# Minibinder trials against an Actinomycetes cyclase

The target was a cyclase from an Actinomycetes bacterium.

Target sequence: MSGHIMATLFIQHDVEDYDIWYAGYVSAEDLRQAHGYISKSLYRLEGSPNTIAAIHTFANRDQAAAFRDDPRLIERMHNIGVIGIPRVELYVEQE

Starting binder: MTKREKAFEEFKKIAKRYQSGELSDEELEKKSKKFAKKNAKYFDEGDTIDGLVFALQYHAANYLR

Co-folded model of the target and the binder:
């Protein structure tokens, strides 16, 4: 068991077509599992439902950073219709 | 350094200008497109120039800090 501080990725971006994007998001579970994520949640902005927020937690900063930086994630985002420049922020837990 | 490594170091300079607020999102896109067209052969990410441009912008905004 690690005593390291947990980390969270906050991911926000627009999508061209929610249903197409969501199918791709679901298919990315293998990639999330490969990086050992702990939990995920998904939100659509009220009033602008093609603006998406996704939150993923990881046991430590290095796992979160490895997911953020994985070229397979980046390529998939492009291929499933993420538009604009995604905002992807890594937050470390505070005591 | 390899040609790929040298090219990516040059892109990091563009990324720092974006991160500092000197470059707008539109300016980052324009410079990423120019960089991708010049340097695509050193990068295997994605099958298209558009895919490489997306990845470069992603790195500038989120990874290369």
């Amino acid at each position: 068991m690690s005593g390291h501080i947990m980390a969270t990725l906050f991911i926000q971006h627009d999508v061209e077509d929610y249903d197409i994007w969501y199918a791709g998001y679901v298919s990315a579970e293998d990639l999330r599992q490969a990086h050992g994520y702990i939990s995920k949640s998904l939100y659509r902005l009220e009033g602008s439902p093609n603006t998406i927020a996704a939150i993923h937690t990881f046991a430590n900063r290095d796992q979160a950073a490895a997911f953020r930086d994985d070229p397979r994630l980046i390529e998939r985002m492009h291929n499933i219709g993420v538009i604009g420049i995604p905002r992807v922020e890594l937050y470390v837990e505070q005591e | 350094m390899t040609k790929r490594e040298k090219a990516f170091e040059e892109f990091k300079k563009i990324a720092k200008r974006y991160q500092s607020g000197e470059l707008s999102d539109e300016e980052l896109e324009k410079k990423s497109k120019k960089f991708a067209k010049k340097n695509a052969k050193y990068f295997d990410e994605g099958d298209t120039i558009d895919g490489l441009v997306f990845a470069l912008q992603y790195h500038a905004a989120n990874y290369l800090r």

All structures and binding effects described here were inferred by computation, not observed in experiments.

## Helix 3 and the loop leading into it

Trial 1 put leucine in place of Tyr58 in the binder's helix 3. The tyrosine hydrogen-bonded to the backbone of target Arg68 and rested against Ile74, Met77, Pro86 and Val88. Predicted affinity fell sharply, and no reliable pose emerged. Shorter and lacking a hydroxyl, leucine probably could not both fill this hydrophobic site and anchor its edge. The starting binder remained the parent sequence.

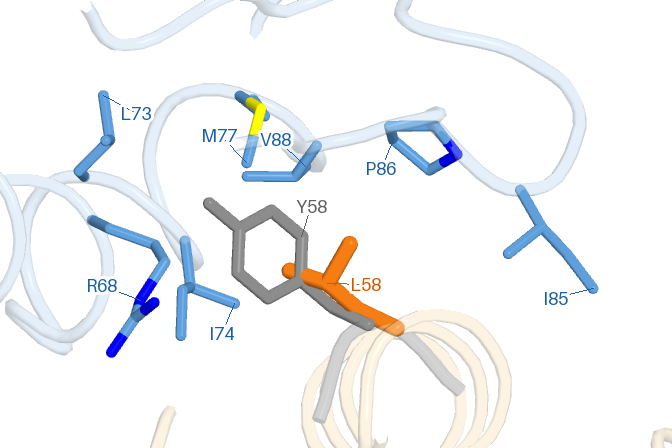
Leucine (orange) in place of binder Tyr58 (gray), with target residues in blue, including Arg68, Ile74, Met77, Pro86 and Val88. Only one of the repeated predictions is pictured each time, with dashes for its possible hydrogen bonds; the text counts only contacts that most of the models share.

Trial 2 combined arginine in place of Glu45, tyrosine in place of Phe54 and leucine in place of Asn62. Glu45 had no consistent partner, Phe54 lay against target Ile74, Met77, His78, Val82 and Pro86, and Asn62 hydrogen-bonded to the backbone of target Pro86 and Val88. The variant ranked far lower and was dropped. Its placement was uncertain. A buried hydroxyl or the loss of Asn62's amide could have been responsible, but the replacements were not separated.

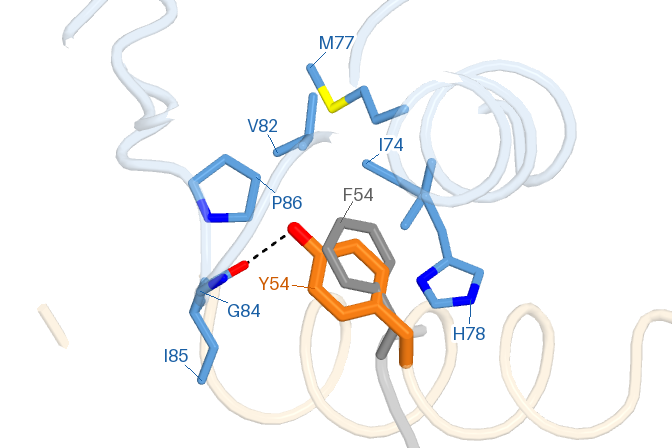
Tyrosine in place of binder Phe54, with target Ile74, Met77, His78, Val82 and Pro86.

In trial 3, leucine took the place of Ala61, which only grazed target Ile85 and Pro86. This was predicted to diminish binding and was not kept. Leu61 met Ile85 and binder His59 reached target Ile74, but binder Asp25 and Tyr63 lost touch with target Ile85 and Asp69, respectively. The extra bulk may have shifted the binder.

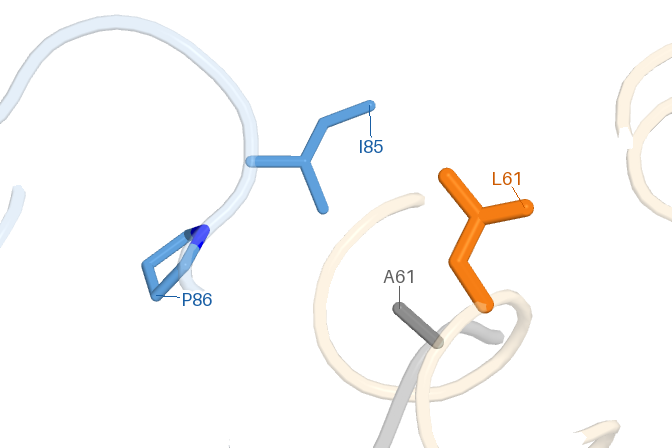
Leucine in place of binder Ala61, beside target Ile85 and Pro86.

Trial 4 placed tyrosine at Gly46, a loop residue that brushed target Glu75. Predicted affinity rose, and the variant became the parent sequence. Tyr46 lay against target Pro71 and Glu75, binder Glu45 reached Pro71, and the backbone of binder Asp47 and Thr48 hydrogen-bonded to Glu75. Aromatic rings pair well with proline, and this one probably settled the whole loop onto the target.

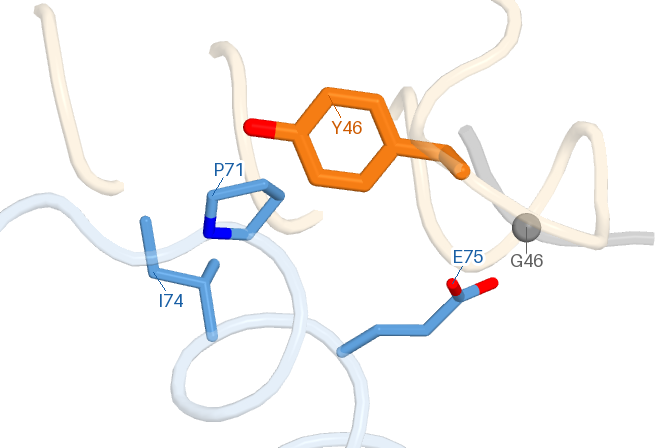
Tyrosine in place of binder Gly46, with target Pro71, Ile74 and Glu75.

Trial 5 introduced serine in place of Tyr18, histidine in place of Gln57 and alanine in place of Tyr58. Tyr18 skimmed target Ile85, Gln57 leaned on it, and Tyr58 spanned the site from target Arg68 to Val88. The combination was expected to reduce affinity greatly and was discarded. No dependable pose was found. Removing the ring at 58 was a plausible cause, given trial 1, although the other replacements may have contributed.

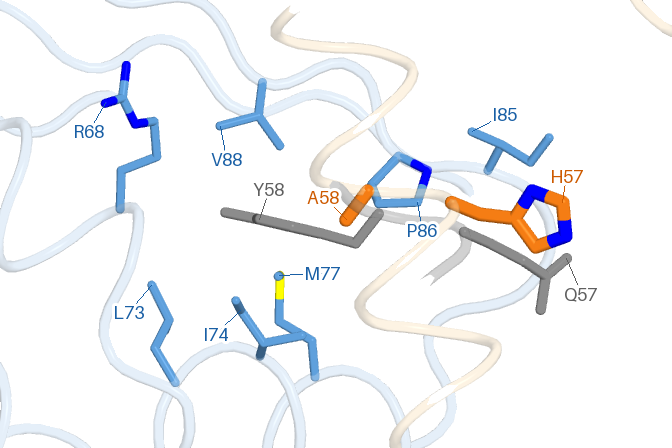
Alanine in place of binder Tyr58 and histidine in place of Gln57, with target Arg68, Ile74, Ile85 and Pro86.

## Helix 2 and the main contact surface

Trial 6 put lysine in place of Ala40, a helix 2 residue with no lasting target contact. The variant ranked higher and became the parent sequence. Lys40 also stayed clear of the target, so the contacts did not explain the gain.

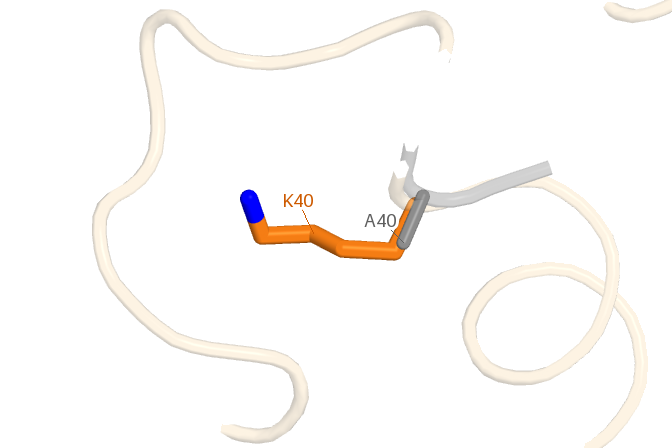
Lysine in place of binder Ala40, with no target residue near enough to draw.

Trial 7 tested tryptophan in place of Phe54, whose ring met target Ile74, Met77, His78, Val82 and Pro86. Predicted affinity fell steeply, and phenylalanine stayed. Trp54 touched the same residues, so the loss presumably lay in the quality of the fit. A site suited to a compact, nonpolar ring may have held the larger indole awkwardly.

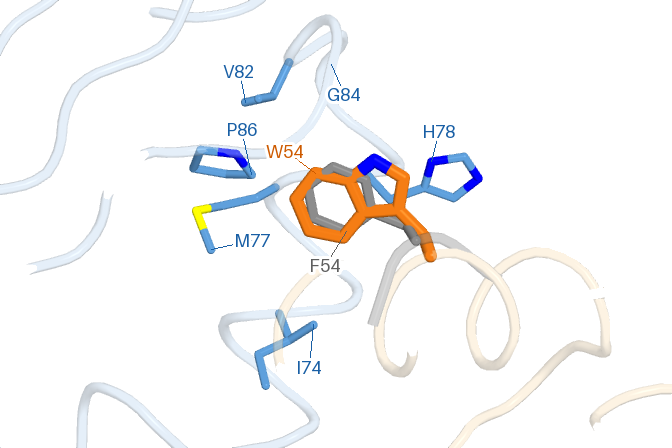
Tryptophan in place of binder Phe54, among target Ile74, Met77, His78, Val82 and Pro86.

Trial 8 restored glycine in place of Tyr46, which rested on target Pro71 and Glu75. The reversal was predicted to diminish binding severely and was rejected. Gly46 scarcely reached Glu75, binder Glu45 left Pro71, and the backbone bonds from binder Asp47 and Thr48 to Glu75 disappeared. This mirrored trial 4, suggesting again that the ring organized its neighbors.

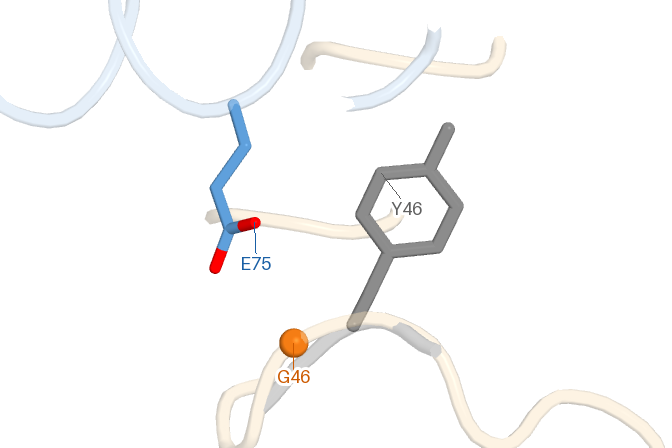
Glycine in place of binder Tyr46 near target Glu75, with the old binder laid onto the new pose.

Trial 9 put glutamate in place of Lys33, which sat in helix 2 without a regular target partner. Predicted affinity was essentially unchanged, and the parent sequence was retained. Glu33 found no partner either, which probably explained why reversing the charge mattered so little.

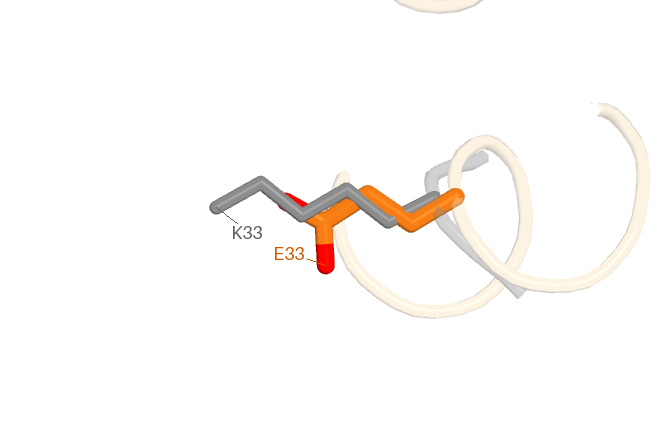
Glutamate in place of binder Lys33, with no target residue within drawing range.

In trial 10, phenylalanine took the place of Tyr58, the hydrogen-bond partner of the target's Arg68 backbone. The variant ranked lower and was set aside. Phe58 kept the contacts with target Ile74, Met77, Pro86 and Val88 but lost the hydrogen bond. The ring apparently supplied the packing, with the hydroxyl adding a useful anchor.

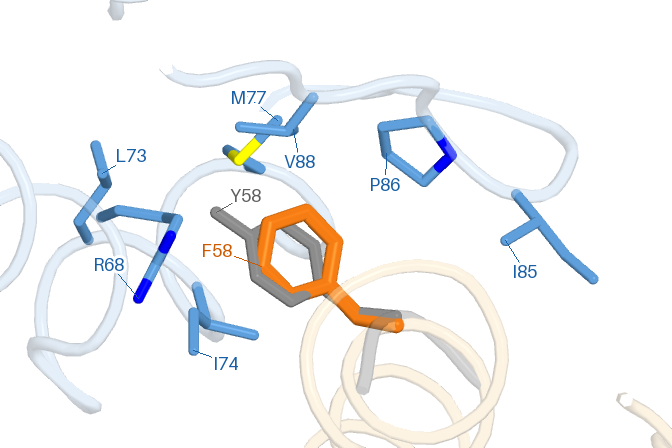
Phenylalanine in place of binder Tyr58, with target Arg68, Ile74, Met77, Pro86 and Val88.

Trial 11 put phenylalanine in place of Gly51, where helix 3 lightly touched target Glu75 and His78. This was expected to reduce affinity drastically and was not adopted. The binder could no longer be placed with confidence. Glycine probably let the two helices approach closely, leaving no room for a ring.

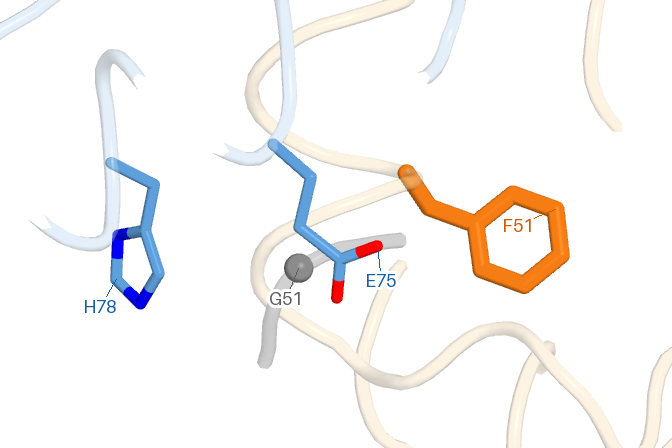
Phenylalanine in place of binder Gly51 near target Glu75 and His78, with the variant laid onto the earlier design's pose.

## The interface rim and helix 3

Trial 12 combined valine in place of Ala15, glutamate in place of Asp47 and aspartate in place of Tyr63. Neither Ala15 nor Tyr63 had a consistent contact in the parent sequence. Asp47 bonded through its backbone to target Glu75 but also held a like charge near it. Together, the replacements were predicted to boost binding, and all were carried forward.

Glu47 kept the backbone bond without the close charge pairing, Val15 stayed off the target, and Asp63 brought a like charge near target Asp69. Binder Phe54 traded target Val82 for Ile85, while Tyr58 left target Met77. Eased repulsion at Glu75 may have helped, but no single replacement could be credited.

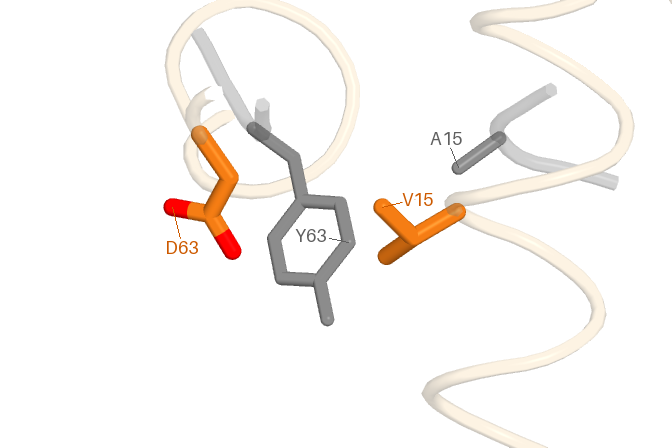
Aspartate in place of binder Tyr63 and valine in place of Ala15, with no target residue close enough to show.

Trial 13 tried serine in place of His59, which now lay against target Asp69 and Ile74. Predicted affinity fell markedly, so histidine stayed. Ser59 made no lasting contact. Binder Tyr58 regained target Met77, binder Leu64 reached target Arg68, and Asp63 no longer sat near Asp69, but these shifts did not compensate. Serine was probably too short to cover this partly polar, partly hydrophobic edge.

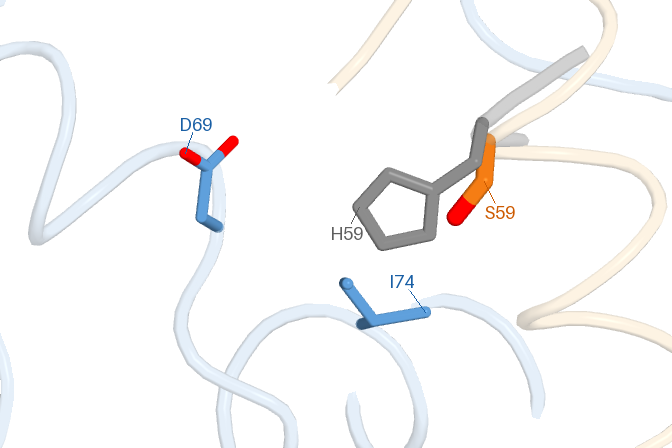
Serine in place of binder His59, with target Asp69 and Ile74.

Trial 14 put phenylalanine in place of Tyr58 in the updated parent sequence, where the tyrosine bonded to the target's Arg68 backbone and touched Ile74, Pro86 and Val88. The replacement was expected to reduce affinity and was dropped. Phe58 kept the packing and added contact with target Arg68 and Met77, which apparently could not make up for the missing hydrogen bond.

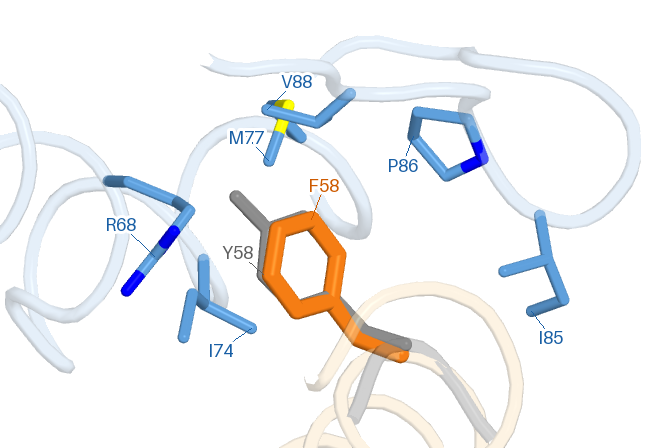
Phenylalanine in place of binder Tyr58, surrounded by target Arg68, Ile74, Met77, Pro86 and Val88.

Trial 15 placed glycine at Glu47, whose backbone bonded to target Glu75. The variant ranked much lower and was discarded. Gly47 hardly reached Glu75, binder Thr48 lost both its backbone and side-chain bonds to that residue, and binder Tyr46 moved from Glu75 to target Ile74. Glycine's flexibility probably loosened the loop that presented these groups to the carboxylate.

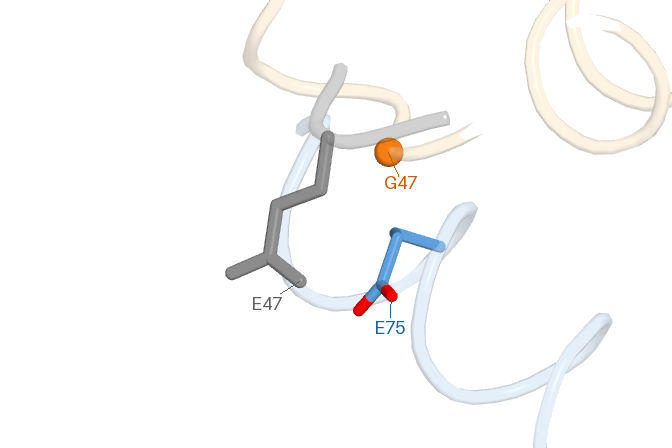
Glycine in place of binder Glu47, beside target Glu75.

Trial 16 brought together aspartate in place of Glu45, glutamate in place of Gln57 and leucine in place of Tyr58. Glu45 touched target Pro71, Gln57 touched target Ile85, and Tyr58 held its site by target Arg68. The set was predicted to diminish binding greatly and was not kept.

Asp45 and Glu57 retained their partners. Leu58 met target Ile74, Ile85 and Pro86 but lacked the Arg68 bond and the Val88 contact, and binder His59 lost both its partners. Binder Tyr46, Ala61 and Asn62 picked up target Ile74, Ile85 and Arg87, respectively. Trial 1 made leucine a likely contributor, though its share here was unknown.

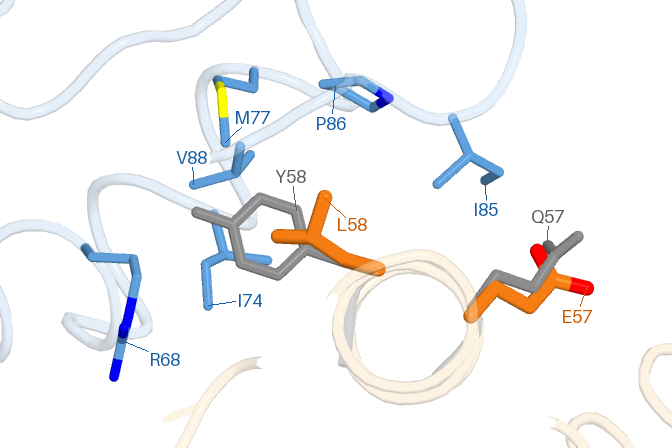
Leucine in place of binder Tyr58 and glutamate in place of Gln57, with target Arg68, Ile74, Ile85, Pro86 and Val88.

Trial 17 put asparagine in place of Asp50, which rested against target His78 near the start of helix 3. The variant ranked about level with the parent sequence, which was retained. Asn50 made only glancing contact with His78, suggesting that neither the charge nor close contact there was essential.

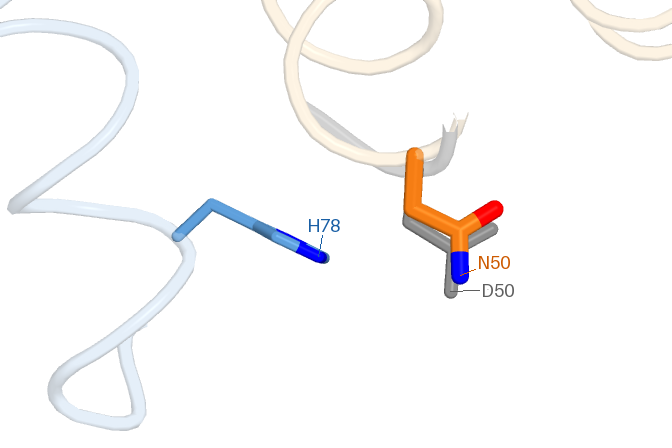
Asparagine in place of binder Asp50, next to target His78.

Trial 18 put threonine in place of Asp50, the same neighbor of target His78. Predicted affinity fell sharply, and aspartate stayed. No trustworthy pose was obtained. Since neutral asparagine was tolerated, shape was a likelier cause than charge: threonine branches close to the backbone and may have strained the helix or crowded the interface.

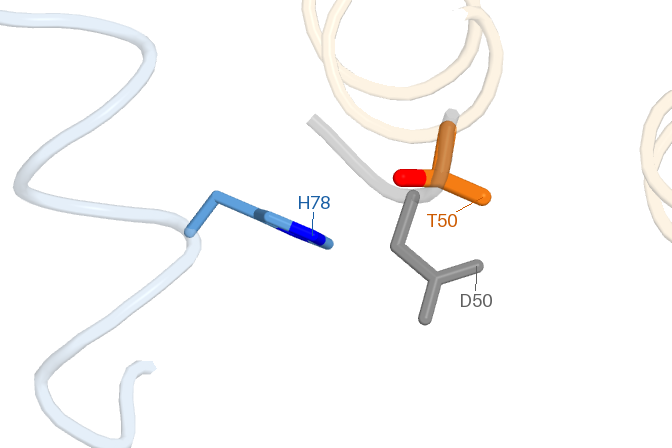
Threonine in place of binder Asp50, next to target His78.

## The assembled interface

The best design came from trial 12 and carried Val15, Lys40, Tyr46, Glu47 and Asp63. It ranked far higher than the starting binder, with a confidently predicted interface.

Final binder: MTKREKAFEEFKKIVKRYQSGELSDEELEKKSKKFAKKNKKYFDEYETIDGLVFALQYHAANDLR

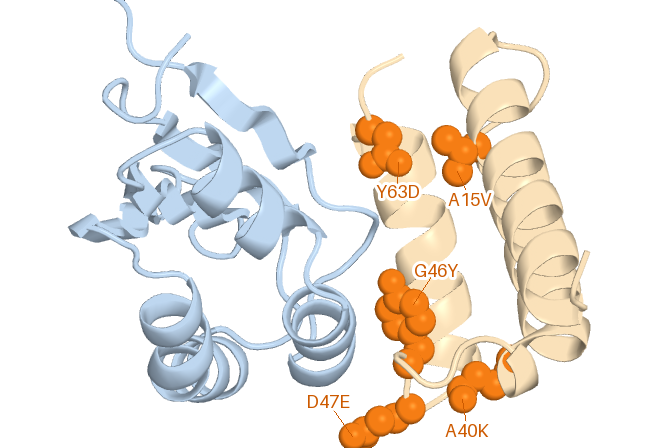
The whole final complex, with the target pale blue, the binder pale orange and side chains that differ from the start as orange spheres.

The predictions favored two aromatic anchors in the binder's helix 3: phenylalanine at 54 against target Ile74, Met77, His78, Ile85 and Pro86, and tyrosine at 58, whose hydroxyl reached the target's Arg68 backbone. Histidine suited 59, over target Asp69 and Ile74. Binder Gln57 covered target Ile85, and Asn62 bonded to the backbone of target Pro86 and Val88, although neither was tested alone.

In the binder's loop, the predictions favored tyrosine at 46 against target Pro71, with Glu47 and Thr48 holding target Glu75 through hydrogen bonds. Aspartate or asparagine served at 50, and lysine was preferred to alanine at 40 for reasons the contacts did not reveal. The modelled results argued against added bulk at binder positions 51, 54 and 61, glycine at 46 or 47, threonine at 50, serine at 59, and giving up either the ring or the hydroxyl of Tyr58.